Mutations in a minibinder against tRNA-specific adenosine deaminase

The target is tRNA-specific adenosine deaminase, with the sequence: MNLEDSYDDNYFMKKALQEAEMALEKGEVPVGAVIVIDNRVIARGHNLTETLNDVTAHAEMQAITAAANFLGGKYLKNCTLYVTLEPCQMCAGALYWSQISNIVYGARDEDRGCIKLNTKLHPKTVMKGGIMAEEASNLLKQFFIQKRNLN

The starting binder is: DKKDKKKIKKFLDKILKFLDFLEPIINAAIKAVSEDEDEDSKDFKKILRILREIIFELKLFVFKLARQ

In silico complex, binder last:
């Protein structure tokens, strides 16, 4: 089997990490997301809350809107979200309404993540984490180091 | 017809794989150029990022066709 044909969780999380790096370069919290159907990326997004002056402009929110546009419909059934940081309560709520089939996250978010807050997901949604978690966490650490140095 | 649709889908899938092949090359070029901070390198980086965006949009278009 050719490694080029392996569309595993790491492959898509690398795409989400690319989006997170773009956010870092803009001085945004480095969270990136992609949405996948049939082993193809149909949507990308990264944190833009400072750029857009919009506290809801999280990576997941950008990706959900773009995926719905690609599909020509509001539901994201059979789609998988790859996001570099555990979704927060707000994004978990949006993902619930989207009826997305799978959520794969990188680093945990002990402070604002949906798991600790017991946020409900759609009954058919499966979530897992830890995919490239160290790489995702390192981007976040880099952002907070940069933010501390600007003070 | 059904046979023609299958041939078209195979062709579109080959195009998608070629575009997938181009993306890491462009990413490597962006990384290499990002190590320089002169004005020409910044302009070249901007061009490479635009090309990466065009390739992504083309992949979306081709994938949407293949899904029909």
């Amino acid at each position: 089997m050719n490694l080029e044909d392996s569309y595993d969780d790491n492959y898509f999380m690398k795409k989400a990490l690319q989006e997170a790096e773009m956010a870092l370069e803009k001085g945004e919290v480095p969270v990136g997301a992609v949405i996948v159907i049939d082993n193809r990326v149909i949507a990308r997004g990264h944190n833009l809350t400072e750029t857009l002056n919009d506290v809801t402009a999280h990576a997941e929110m950008q990706a959900i809107t773009a995926a719905a546009n690609f599909l020509g419909g509001k539901y994201l059934k059979n789609c998988t979200l790859y996001v570099t940081l555990e979704p927060c309560q707000m994004c978990a709520g949006a993902l619930y309404w989207s009826q997305i089939s799978n959520i794969v996250y990188g680093a945990r978010d002990e402070d604002r993540g949906c798991i600790k807050l017991n946020t409900k997901l759609h009954p058919k949604t499966v979530m897992k984490g830890g995919i490239m978690a160290e790489e995702a966490s390192n981007l976040l650490k880099q952002f907070f180091i940069q933010k501390r140095n600007l003070n | 017809d059904k046979k023609d649709k299958k041939k078209i889908k195979k062709f579109l899938d080959k195009i998608l794989k070629f575009l997938d092949f181009l993306e890491p090359i462009i990413n490597a070029a962006i990384k290499a150029v990002s190590e320089d901070e002169d004005e020409d390198s910044k302009d070249f980086k901007k061009i490479l990022r635009i090309l990466r965006e065009i390739i992504f949009e083309l992949k979306l278009f081709v994938f949407k066709l293949a899904r029909q």

All structures and binding effects here are computed predictions that still need experimental testing.

The first step is Phe56Asn/Leu60Asp, in the binder's second helix. Phe56 rests against target Val41 and Arg44, and Leu60 against target Ile42 and Phe70. The variant underperforms the starting sequence by a wide margin in silico and is dropped. The model cannot place it reliably, probably because small polar side chains cover this largely nonpolar surface poorly.

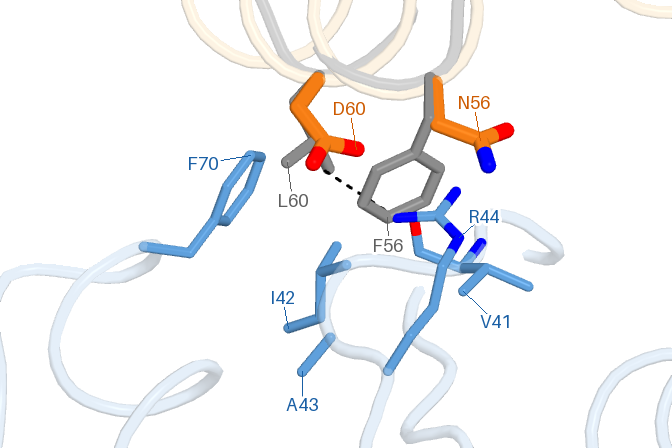
Leu60Asp and Phe56Asn near target Val41, Ile42, Arg44 and Phe70, with old side chains gray, new ones orange and target residues blue. Dashes in these pictures mark polar contacts in a single prediction; the text follows the consensus of the predictions, so the two can differ.

Glu53Gln/Phe63Ile changes the same helix, where Glu53 forms a salt bridge with target Arg44 and Phe63 lies among target Ile37, Arg40, Ile42 and Phe70. By the model, this variant is less likely to bind. Gln53 keeps a hydrogen bond to Arg44, while Ile63 loses Ile37 and Ile42. Either the lost charge or the reduced nonpolar coverage could be responsible.

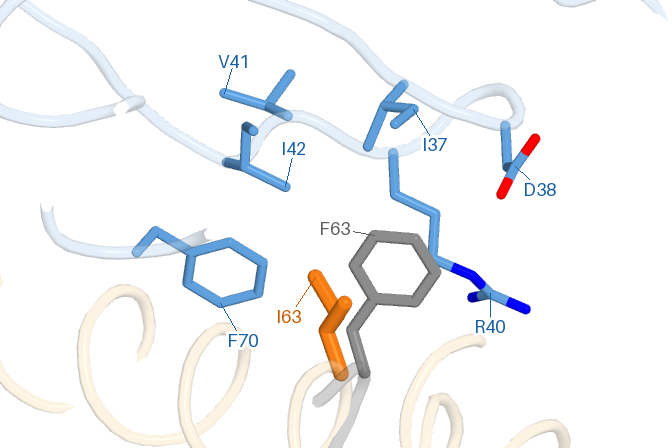
Phe63Ile beside target Ile37, Arg40, Ile42 and Phe70.

Glu23Asp shortens a side chain in the first helix that pairs with target Lys15. It outperforms the start in silico and becomes the parent sequence, the design on which further mutations are made. The salt bridge survives, and binder Arg52 now touches target Gln18. The shorter acid may hold the same pairing with less flexibility to give up.

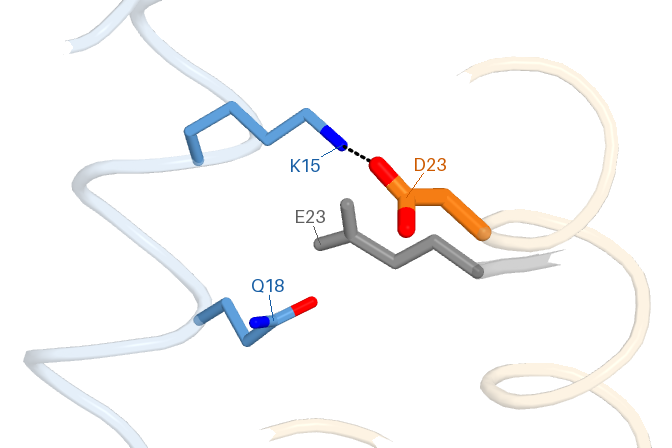
Glu23Asp with target Lys15 and Gln18.

Next comes Asp20His/Leu60Glu. Binder Asp20 hydrogen-bonds to target Tyr7 and pairs with Arg40, while Leu60 covers target Ile42 and Phe70. The model finds the variant much less likely to bind than the parent sequence. No dependable binding mode emerges. Removing a salt bridge and putting a charge against nonpolar residues are both plausible causes.

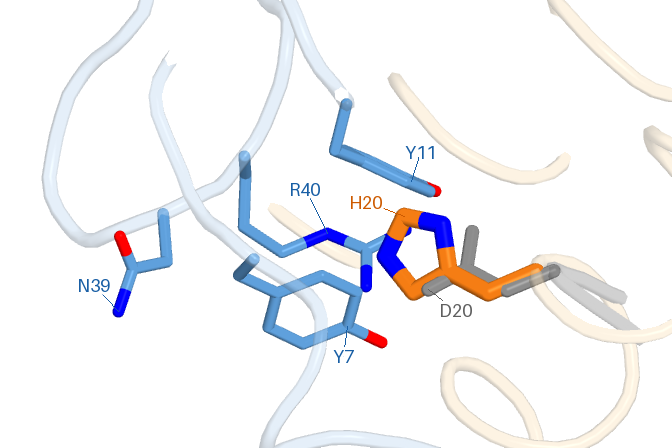
Asp20His, overlaid on the earlier design's pose, near target Tyr7, Tyr11 and Arg40.

Leu16Val/Leu60Val trims two binder leucines, the first lying against target Arg40 and the second against Ile42 and Phe70. This pair underperforms badly in silico. Val16 only grazes Arg40, Val60 keeps its partners, and the binder's contacts with target Gln18 disappear. Valine's shorter reach and lower helix propensity could matter at either site.

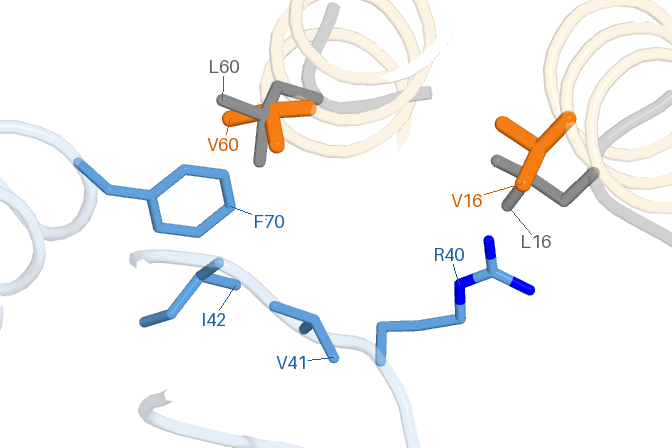
Leu60Val and Leu16Val with target Arg40, Val41, Ile42 and Phe70.

Lys59Gln neutralizes a binder lysine that sits close to the like charges of target Lys15 and Arg40. The result is less likely to bind, by the model. Gln59 hardly reaches Arg40, and unfavorable pairings appear elsewhere, binder Arg52 near target Arg44 and binder Glu53 near target Glu19. The lysine may help position its neighbors, though the contacts give no firm explanation.

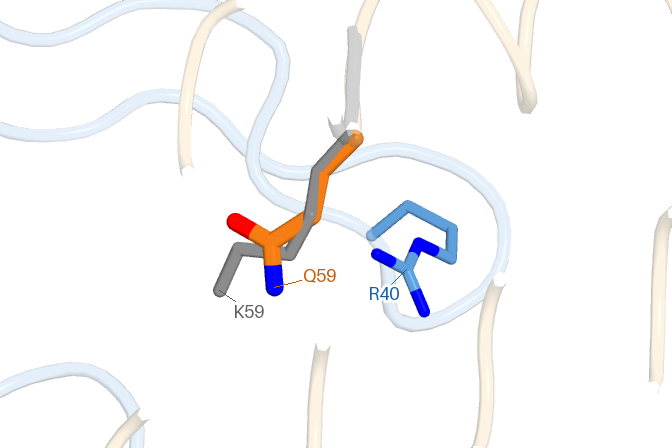
Lys59Gln next to target Arg40.

Phe56Gln replaces only the binder ring that lies over target Val41 and Arg44. In silico, it greatly underperforms the parent sequence. Gln56 still touches Arg44 but loses Val41, and binder Arg52 loses a hydrogen bond to target Gln18. This stretch of target strand appears to favor a broad aromatic face.

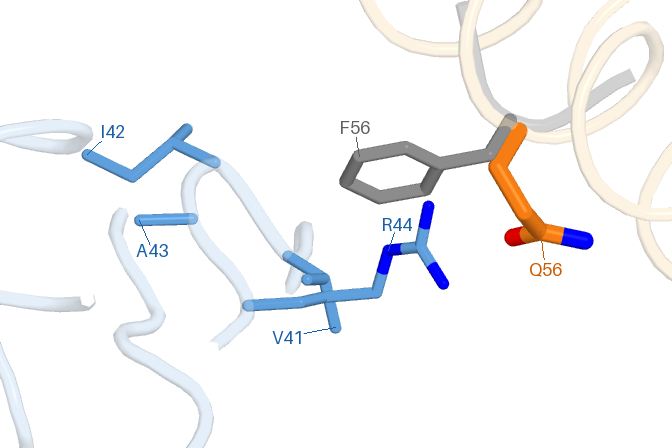
Phe56Gln over target Val41, Ile42, Ala43 and Arg44.

Phe63Tyr adds a hydroxyl to the binder ring nestled among target Ile37, Arg40, Ile42 and Phe70. The model rates it less likely to bind. Tyr63 gains a hydrogen bond to target Asp38 but gives up Ile37, which suggests that the polar contact does not repay the lost nonpolar fit.

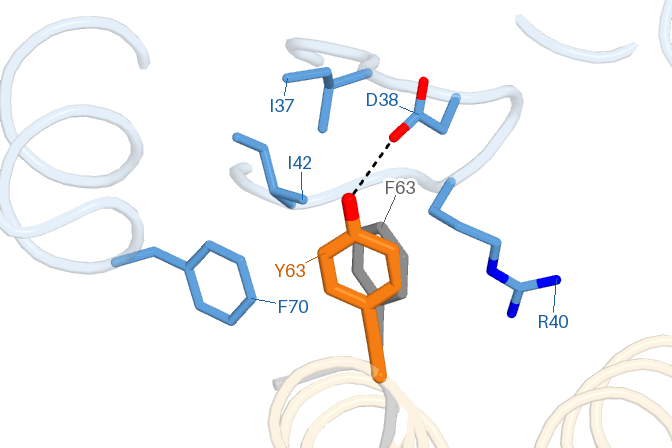
Phe63Tyr among target Ile37, Asp38, Arg40, Ile42 and Phe70.

Phe63Trp puts a larger ring into that same site. It underperforms heavily in silico. Trp63 retains target Arg40 and Phe70 but loses both isoleucines, and binder Arg67 comes away from Phe70. Since isoleucine and tyrosine also lose contacts here, shape seems to matter more than bulk.

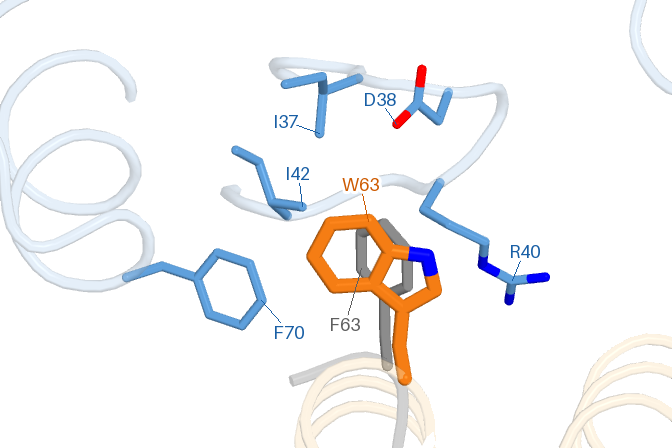
Phe63Trp among target Ile37, Asp38, Arg40, Ile42 and Phe70.

Glu53Gln/Phe56Asn alters both the binder's salt bridge to target Arg44 and its ring over Val41 and Arg44. This combination is less likely to bind, according to the model. Gln53 has no lasting partner, while Asn56 touches and hydrogen-bonds to Arg44 but misses Val41. That bond may partly offset the missing ring, though the two mutations cannot be judged separately.

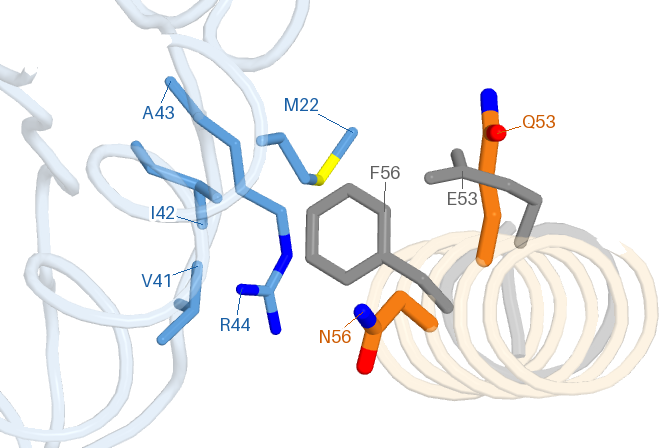
Phe56Asn and Glu53Gln near target Met22, Val41, Ile42, Ala43 and Arg44.

Asn27Asp/Phe56Trp spans both binder helices. Asn27 hydrogen-bonds to target Gln18, and Phe56 covers Val41 and Arg44. The variant outperforms the parent sequence in silico and takes its place. Asp27 keeps the bond to Gln18, although binder Arg52 loses its own, and Trp56 extends across target Val41, Ile42, Ala43 and Arg44. Wider coverage of the strand is a plausible reason, but the new acid may also contribute.

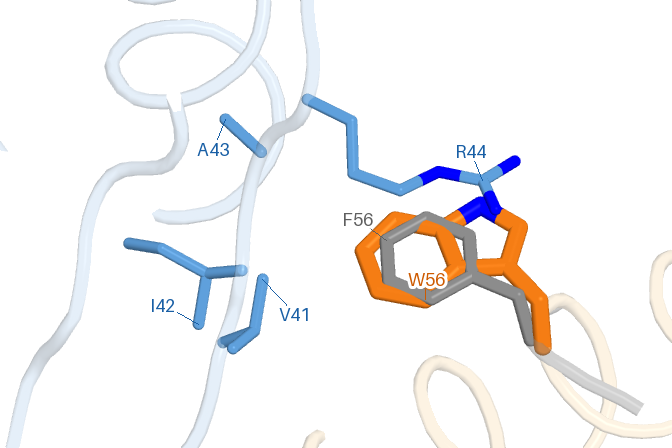
Phe56Trp over target Val41, Ile42, Ala43 and Arg44.

Arg52Tyr changes a binder residue that now only brushes target Gln18. The variant is about as likely to bind, by the model, so the parent sequence stays. Tyr52 hydrogen-bonds to Gln18 while binder Asp27 stops doing so. This exchange, along with other shifted contacts, may simply even out.

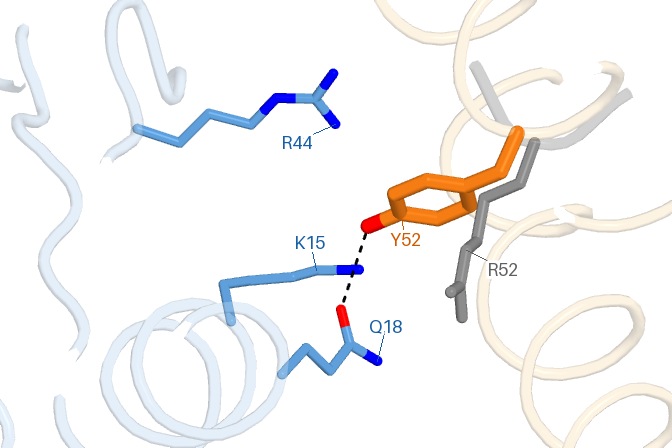
Arg52Tyr near target Lys15, Gln18 and Arg44.

Arg67Tyr acts near the end of the second helix, where the arginine pairs with target Asp38 and leans on Phe70. It underperforms in silico. Tyr67 makes no persistent contact with the target. Arginine probably suits the spot because it offers both a charged tip and a long aliphatic stem.

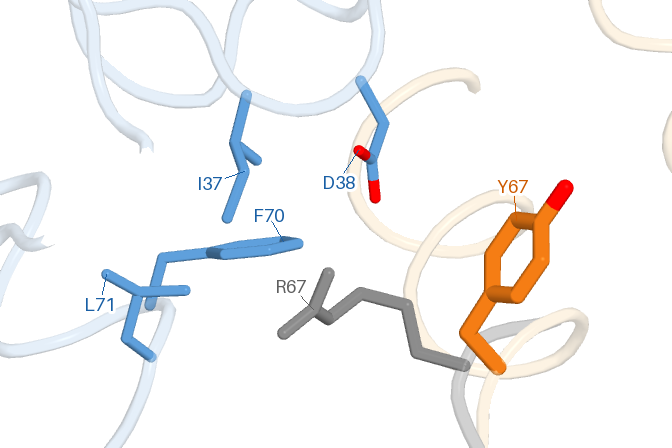
Arg67Tyr near target Ile37, Asp38, Phe70 and Leu71.

Ser34Lys/Glu53Gln combines a binder position that has no regular target contact with the acid paired to target Arg44. By the model, binding becomes less likely. Lys34 also stays clear of the target, and Gln53 offers Arg44 a neutral hydrogen bond. Losing the salt bridge is the likelier cause, although an indirect effect of Lys34 is possible.

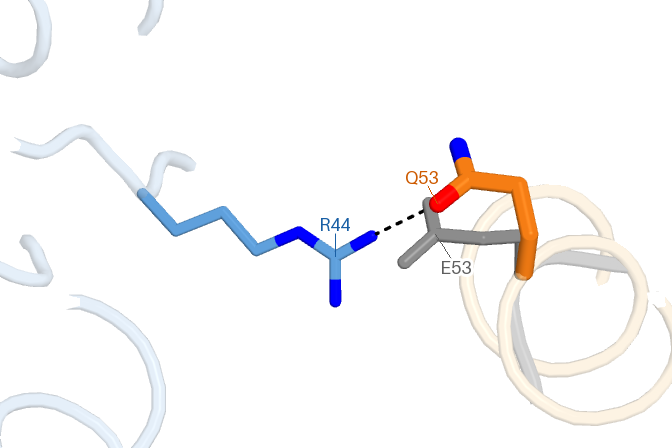
Glu53Gln beside target Arg44.

Lys59Gln is then tried on the parent sequence carrying Trp56, where the lysine still lies near target Lys15 and Arg40. Here it underperforms sharply in silico. Gln59 again makes only slight contact with Arg40, and binder Asp20 fits less closely against target Tyr7. The contacts leave the size of the loss unexplained, but neutralizing this apparent repulsion is disfavored in both backgrounds.

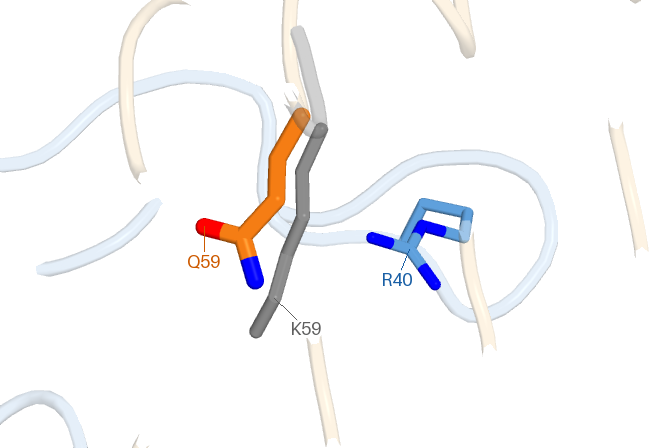
Lys59Gln with target Arg40.

Asp23Ser/Glu53Arg replaces the binder acids that pair with target Lys15 and Arg44, respectively. The model makes this variant far less likely to bind. Neither new residue holds a target contact, and binder Asp20 loses target Tyr7, although Asp27 picks up Lys15. Removing two acids and adding a base probably spoils the charge match with these basic target residues.

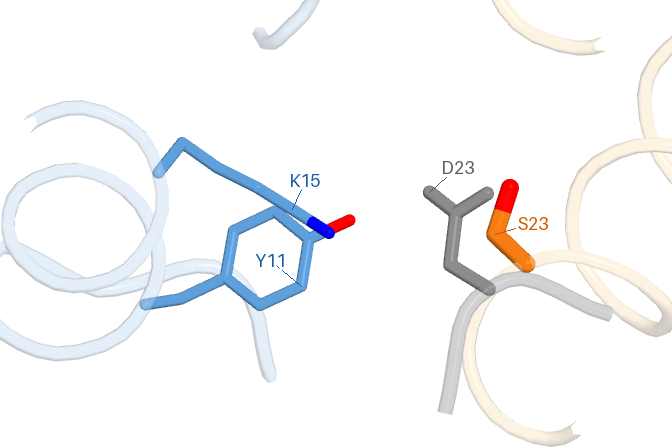
Asp23Ser near target Tyr11 and Lys15.

Asp27Leu puts a nonpolar side chain where the binder hydrogen-bonds to target Gln18. It underperforms the parent sequence in silico. Leu27 rests against Gln18, binder Arg52 takes over the hydrogen bond, and binder Asp20 loses target Tyr7. A small polar residue seems a better match for the glutamine's amide.

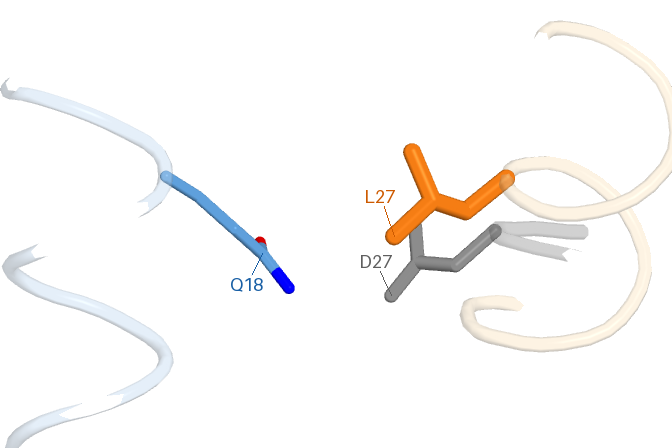
Asp27Leu beside target Gln18.

Lys9Arg swaps one base for another at a first-helix position with no stable target contact. It performs on a par with the parent sequence in silico and is not kept. Arg9 also stays off the target, so little change is to be expected.

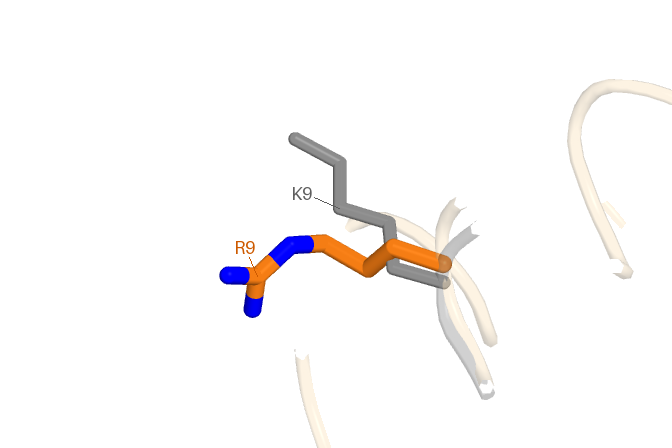
Lys9Arg, with no target residue close enough to be drawn.

The best design overall carries Glu23Asp/Asn27Asp/Phe56Trp. It far outperforms the starting binder in silico, and its interface is predicted with confidence.

Its sequence is: DKKDKKKIKKFLDKILKFLDFLDPIIDAAIKAVSEDEDEDSKDFKKILRILREIIWELKLFVFKLARQ

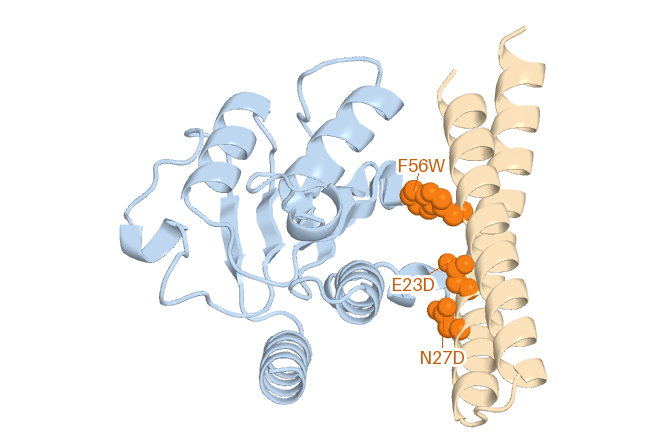
The final complex, with the target pale blue, the binder pale orange and the side chains that differ from the start as orange spheres.

The predictions favor a nonpolar core on the binder's second helix. Position 56 suits a large aromatic, tryptophan in the best design, across the target strand from Val41 to Arg44. Position 63 prefers phenylalanine, which reaches target Ile37 and Ile42 as well as Arg40 and Phe70. Leucine is the supported choice at 60, against target Ile42 and Phe70, and at 16, against Arg40, although both were changed only alongside other mutations.

Around that core, the model favors complementary polar partners: binder Asp20 for target Arg40 and Tyr7, Asp23 for Lys15, Asp27 for Gln18, Glu53 for Arg44, and Arg67 for Asp38 and Phe70. Binder Arg49 pairs with target Glu25 and Lys64 touches Phe70, but neither was varied. Positions 9 and 52 tolerate the substitutions tried. The predictions argue against polar or shortened side chains in the core, tyrosine or tryptophan at 63, leucine at 27, removal of the salt bridges, and glutamine in place of Lys59, despite that lysine's positively charged neighbors.